Engineer: This site on histidyl-tRNA synthetase from Bacteroidota mixes oily side chains with charged ones, across both helices and strands. How does a minibinder cover the former without leaving the latter short of water or partners?

The target is: MRFRRLTEEEFAAVEPEFVKFLSSQGLDAPEWQKVKSENPHMVEYLLDEFSTFFWESTTSRITFLERHTDEDRWVFKFSESRAKVFRLIHKKDGGDPDVYRGEKEFPEEARGREIFLLLEQGLLPCTEDRHKELDKLF

The starting binder, of 66 residues, is: NSYFSDEESAELARKAKEARQKKALKEAEEMLANGEITEEEFDEAYEEILYGNAEGSLEERAESFQ

Modelled complex:
């Protein structure tokens, strides 16, 4: 599977979006409660469909991801079929950091999965106001 | 067809990660309190949950870059 099902905690955190998704499928709250009690196959289908919709919709809008720890800083920049990476590694002795750069190509249809895997590794999308600053790293 | 704006997508991805992280931290705290793990094991789990560097998988994924 290209993505995964949202966990219970993730569903709870984005519940308003799930409710909107159910409405787009023609289900209001009473109908959803009825489906939950009477049709477990439909419940599984809707959870999977929403999870796919969620990851596809979010990853399609992401271009920069970053993760900053005491040990290192990671920044990824995505185009339609290429990603560039910047990594800075802090030295414990306070010396000059190590800097690494790289790039990778992928089919356009794989872009969402590439970004999803980084989200799973703890990277987060950058806010739009950071895009200009981060672009200077590449 | 993009249902979310750029800002909504970033916010929703952040909410999803925070939910996973909060639950993982709560579970680790309970395991420490119940004696199921040691303080050393908790410190390792805490860093793994907070910084995502256990398993080493980000470094391994980055090896595919040139």
């Amino acid at each position: 599977m290209r993505f995964r099902r949202l966990t219970e905690e993730e569903f709870a955190a984005v519940e308003p979006e799930f409710v909107k998704f159910l409405s787009s499928q023609g289900l209001d709250a009473p109908e959803w409660q009825k489906v939950k009690s009477e049709n477990p196959h439909m419940v599984e289908y809707l959870l999977d469909e929403f999870s796919t919709f969620f990851w596809e919709s979010t990853t399609s809008r992401i271009t920069f991801l970053e993760r900053h720890t005491d040990e290192d800083r990671w920044v990824f920049k995505f185009s339609e079929s290429r990603a560039k990476v910047f990594r800075l590694i802090h030295k414990k002795d306070g010396g000059d950091p190590d800097v690494y750069r790289g790039e990778k190509e992928f089919p356009e249809e794989a872009r969402g999965r590439e970004i999803f895997l980084l989200l799973e590794q703890g990277l987060l999308p950058c806010t739009e106001d950071r895009h200009k600053e981060l672009d200077k790293l590449f | 067809n993009s249902y979310f704006s750029d800002e909504e997508s970033a916010e929703l991805a952040r909410k999803a990660k925070e939910a996973r992280q909060k639950k993982a931290l709560k579970e680790a705290e309970e395991m420490l309190a119940n004696g199921e793990i040691t303080e050393e094991e908790f410190d390792e789990a805490y860093e793994e949950i907070l910084y995502g560097n256990a398993e080493g998988s980000l470094e391994e994924r980055a090896e595919s870059f040139q």

Analyst: Every structure and outcome here is computed, so nothing said about binding comes from measurement. Each variant is compared with the reference, the best design up to that point.

Engineer: What happens with binder mutations S5Q, in the opening loop, and L12Y, in helix 1?

Analyst: The variant ranks far lower, so the start remains the reference. Binder S5 only grazes target R61, while L12 nestles against target V14, E17 and F54. Tyrosine may be too bulky there, but the variant cannot be placed reliably, and neither mutation is isolated.

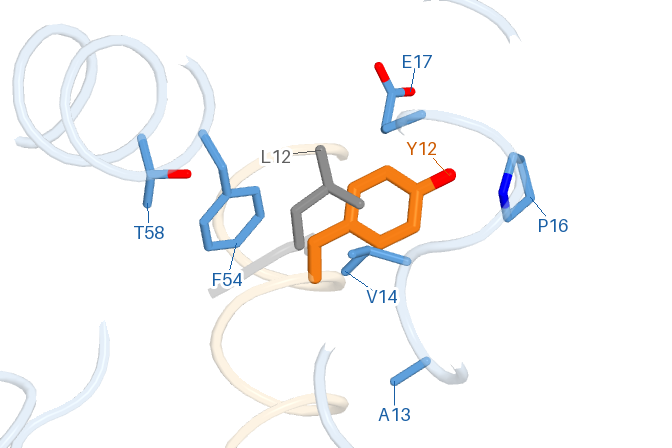
L12Y is shown with the old side chain gray, the new one orange, and target residues including V14, E17 and F54 blue. In every panel, a dashed line is a polar contact in that particular model; the description keeps to bonds found in a majority of the models.

Engineer: And A19H, further along helix 1?

Analyst: It is far inferior by the score and is dropped. Alanine rests against target E9, whereas histidine yields no dependable model of the complex. The ring may lack room.

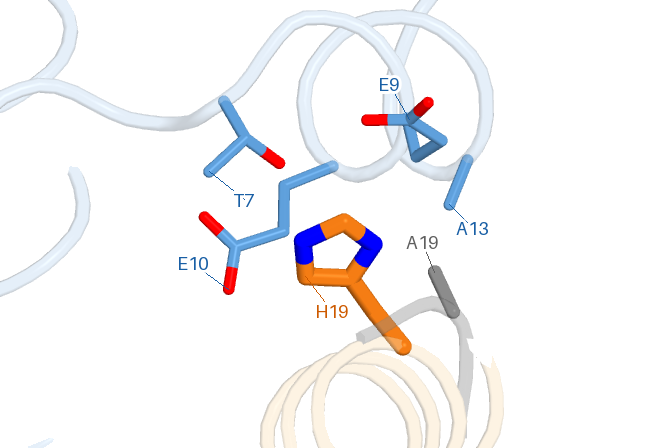
A19H appears with target T7, E9, E10 and A13.

Engineer: What about R61I with A62W, in helix 3?

Analyst: Together they rank higher and become the reference. Binder R61 touches target L117; isoleucine adds F76 and L118. Alanine meets only target W74, while tryptophan also spreads over V85, R87, Y100 and R101. Both plausibly bury more nonpolar surface, though their contributions cannot be separated.

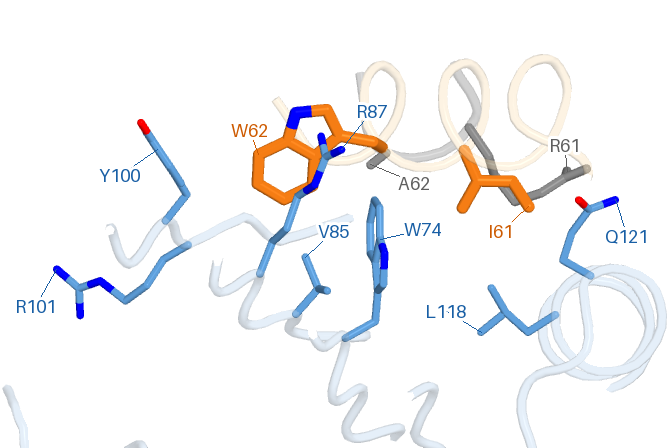
A62W and R61I appear with target W74, V85, Y100 and L118.

Engineer: Suppose that isoleucine is then changed, giving I61F?

Analyst: That ranks lower, so isoleucine stays. Phenylalanine keeps target F76 but trades L117 and L118 for K104, and binder S64 loses its hydrogen bond to that lysine. Shape seems to matter as well as oiliness.

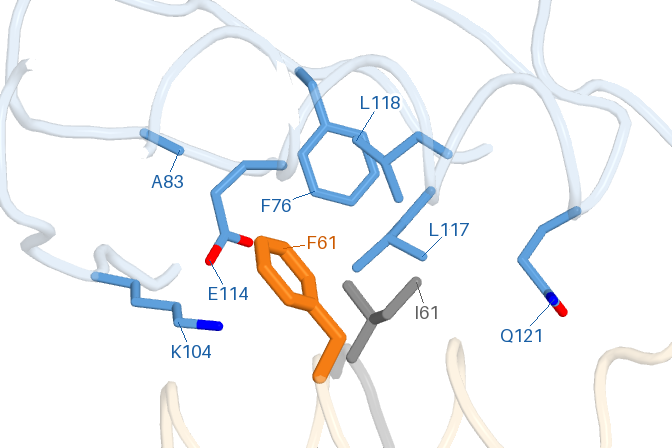
I61F is drawn with target F76, K104, L117 and L118.

Engineer: How does A19S fare?

Analyst: It ranks far lower and is discarded. Serine keeps the contact with target E9 and adds a hydrogen bond to its backbone, while binder R20 loses one to the backbone of target L119. With the histidine result, this suggests a preference for something both small and nonpolar.

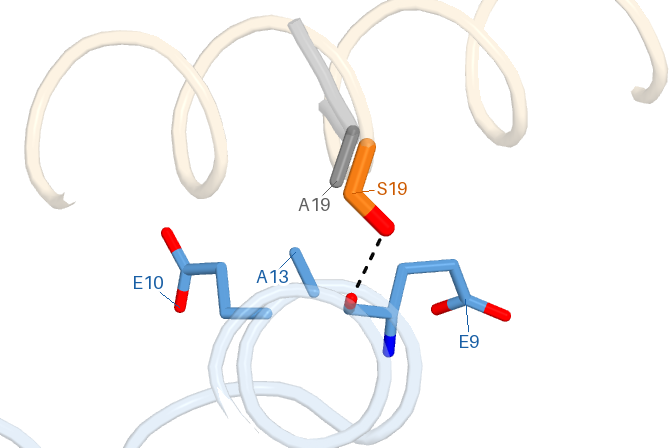
A19S is shown beside target E9, E10 and A13.

Engineer: And F4Y, in the opening loop?

Analyst: The ranking is essentially unchanged, and F4 stays. Tyrosine hydrogen-bonds to target E17 and retains S57 and T58, but leaves F53. The gain and loss may cancel.

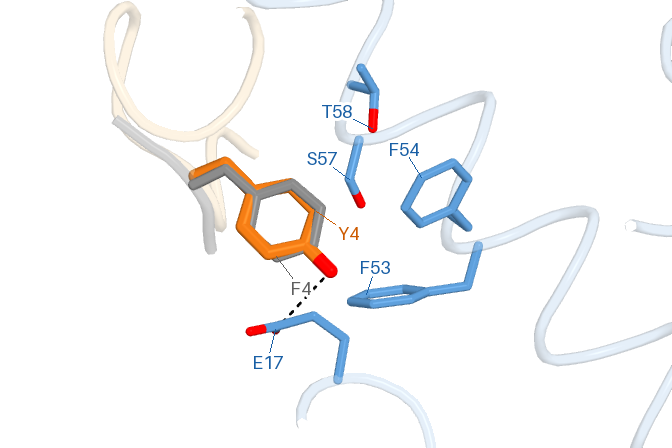
F4Y appears with target E17, F53, S57 and T58.

Engineer: What does K15L do in helix 1?

Analyst: By the score it is far inferior, so lysine remains. Either side chain merely brushes target A13 and V14. Binder D6 comes near target E128, a like charge, and binder W62 loses target R87, but the local contacts do not explain the drop.

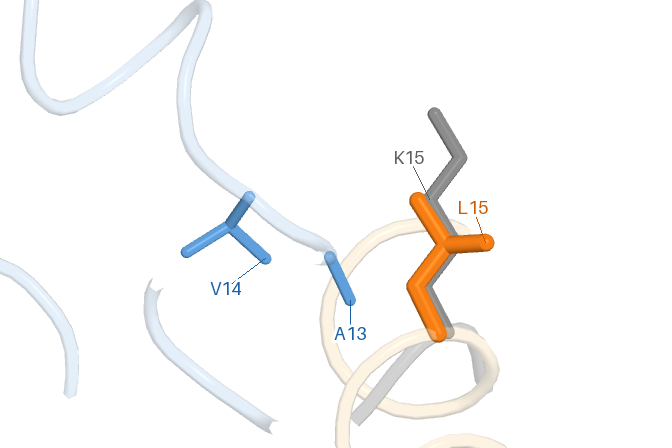
K15L is drawn with target A13 and V14.

Engineer: What about L12E?

Analyst: This variant ranks far lower and is set aside. Leucine's fit against target V14, E17 and F54 gives way to an uncertain placement. Burying a carboxylate beside oily groups and another glutamate is probably costly.

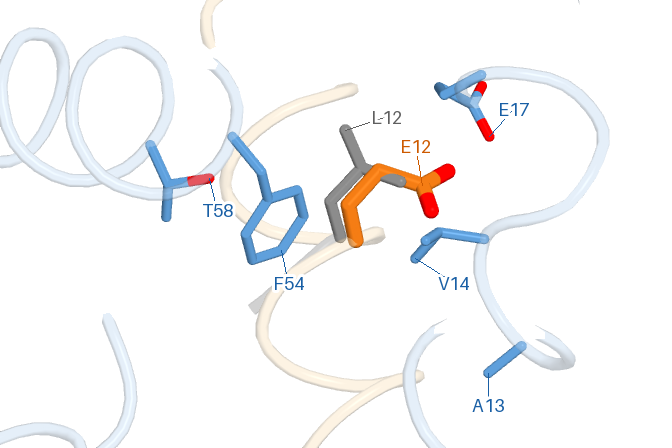
L12E appears with target V14, E17, F54 and T58.

Engineer: And S5D?

Analyst: It is about level with the reference, which stands. Both residues only skim target R61, so no salt bridge forms. This tolerance hints that L12Y is the costly half of the earlier pair.

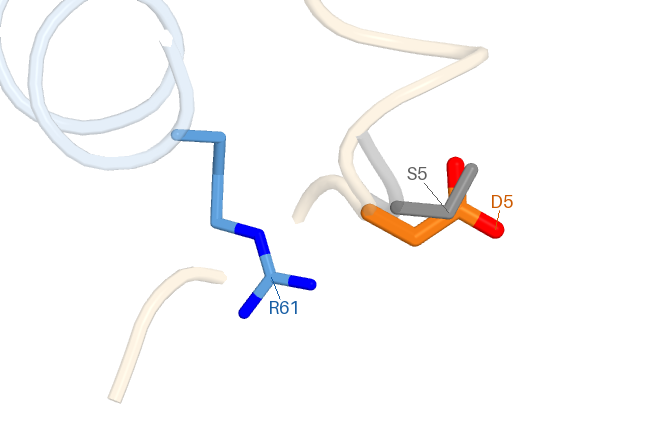
S5D is shown with target R61.

Engineer: What comes of G56K, in the loop before helix 3?

Analyst: It is superior by the score and is carried forward. Glycine has no consistent partner, whereas lysine lies against target L117, presumably through its hydrocarbon stem, and its backbone hydrogen-bonds to Q121. Binder E55 gains a salt bridge to target R113 and contact with L117, and binder Y51 reaches target Q121. The whole loop may sit better.

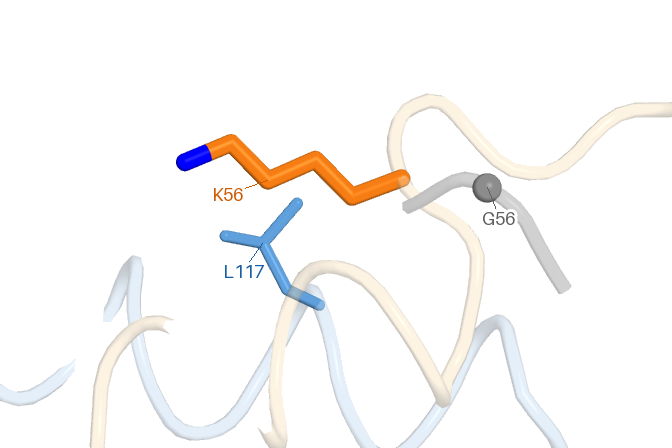
G56K appears with target L117, with the old binder overlaid on the new pose.

Engineer: How about L58Y, in helix 3?

Analyst: Tyrosine ranks lower, so leucine is kept. Leucine contacts target W74, Q121 and L123. Tyrosine holds W74 and L123 and hydrogen-bonds to target R67 and the Q121 backbone. However, binder Y51 loses target R67 and Q121, and binder E55 loses target L117, so the ring may displace its neighbours.

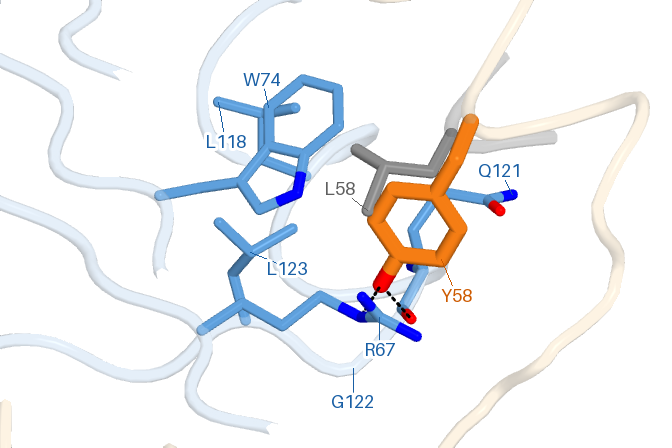
L58Y is drawn with target R67, W74, Q121 and L123.

Engineer: And Y3K in the opening loop, with R20K in helix 1?

Analyst: The pair is far inferior by the score, and neither is kept. Position 3 still touches target F53. At position 20, lysine gives up arginine's salt bridge to target E10 and hydrogen bond to the L119 backbone, pairing with E120 instead. Losing either the aromatic ring or arginine's forked head could be responsible.

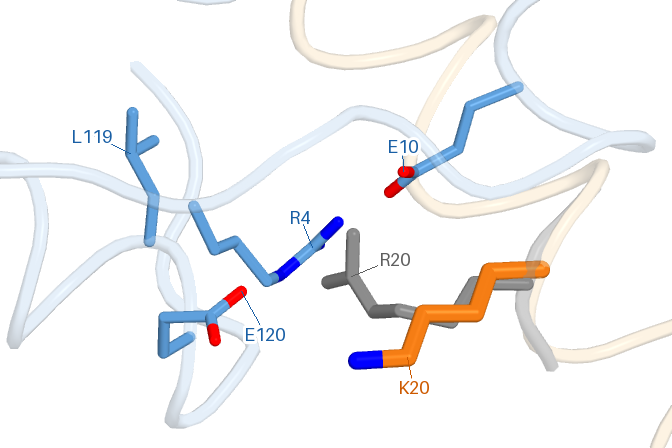
R20K appears with target R4, E10, L119 and E120.

Engineer: What does I61F do now that binder K56 is present?

Analyst: It ranks far lower, leaving the reference in place. Of isoleucine's target partners F76, L117 and L118, phenylalanine retains only L118. In both backgrounds, the flat ring seems to fit less well than the branched chain.

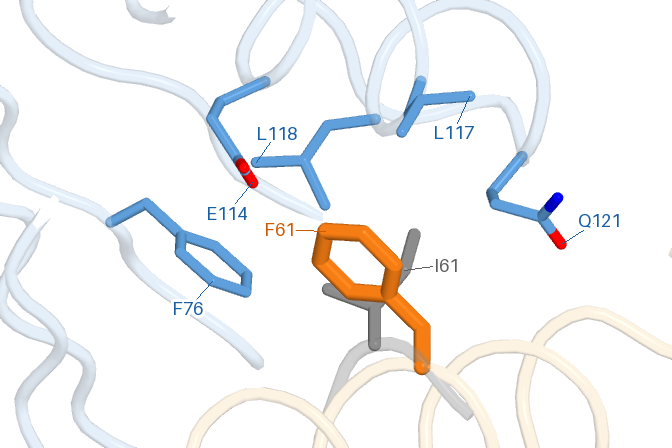
I61F is shown with target F76, L117, L118 and Q121.

Engineer: And K17F, in helix 1?

Analyst: This one ranks higher and becomes the reference. Phenylalanine forfeits lysine's hydrogen bond to the backbone of target G122 but still covers G122 and L124, an uncharged patch that may suit a ring. Binder R14 and R20 gain hydrogen bonds to the target backbone at P125 and E120, although binder E59 loses its salt bridge to target R87 and binder I61 loses target F76.

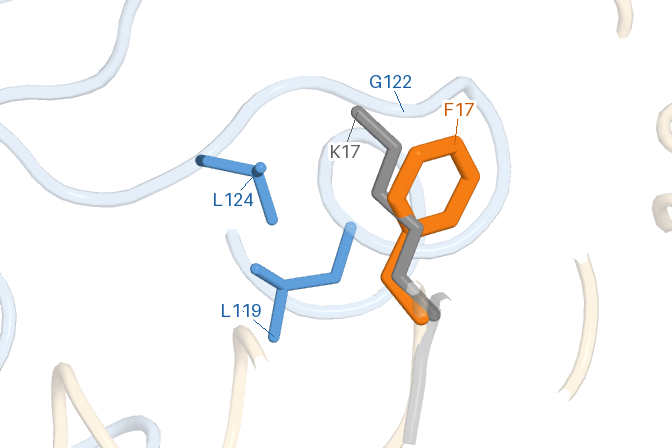
K17F appears with target L119, G122 and L124.

Engineer: What about A16I in helix 1, with L58V?

Analyst: That combination ranks far lower and is dropped. Isoleucine extends alanine's contact with target E10 to V14 and F54, but binder R20 loses its salt bridge to E10. Valine keeps target W74 while losing R67, Q121 and L123. Crowding at 16 or short reach at 58 could explain it.

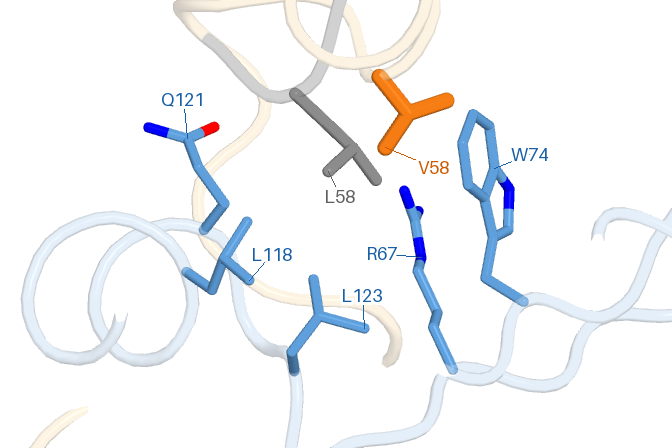
L58V is drawn with target R67, W74, Q121 and L123.

Engineer: And S64K, in helix 3?

Analyst: It is far inferior by the score, so serine stays. Serine hydrogen-bonds to target K104, which the new lysine scarcely meets. Replacing that bond with a like charge is the likely cost.

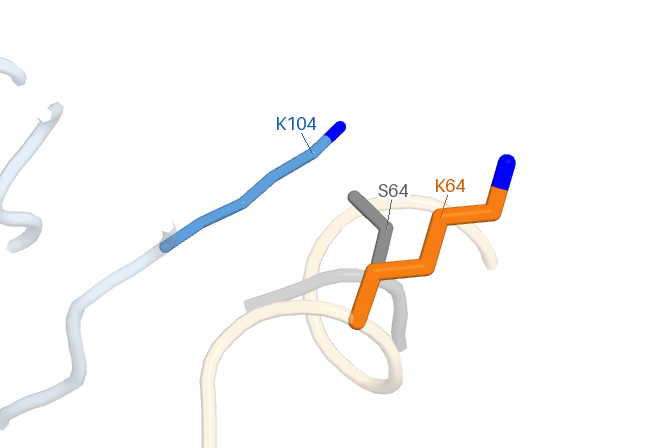
S64K appears with target K104.

Engineer: Which design is best overall?

Analyst: The one carrying K17F, G56K, R61I and A62W. It ranks far higher than the start, and its interface is predicted with confidence.

Its sequence is: NSYFSDEESAELARKAFEARQKKALKEAEEMLANGEITEEEFDEAYEEILYGNAEKSLEEIWESFQ

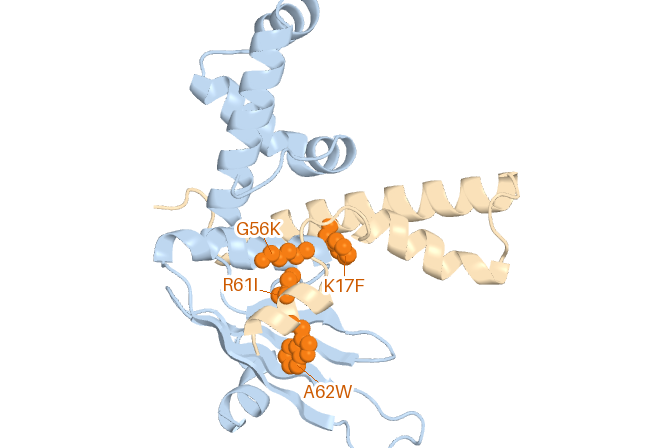
The final complex shows the target in pale blue and the binder in pale orange, with side chains changed from the start as orange spheres.

Engineer: So what does this target want from a binder?

Analyst: The predictions favor two closely fitted nonpolar patches edged with polar bonds. In one, binder F4 and L12 cover the target helices around V14, F53 and F54, while binder F17 lies on target G122 and L124. Alongside, they favor a small alanine at 19 and probably arginine at 20, pairing with target E10.

In the other, they favor leucine at binder position 58, branched isoleucine at 61 and, as part of a pair with it, broad tryptophan at 62. With binder F65, which is never varied, these cover target W74, F76, V85, L117 and L118. Binder K56 extends the contact into the loop, and S64 offers a small hydroxyl to target K104.

The predictions argue against glutamate at binder position 12, leucine at 15, polar or bulky groups at 19, aromatic rings at 58 or 61, and positive charge at 64. An added hydrogen bond is not enough by itself, so check what the neighbouring residues lose.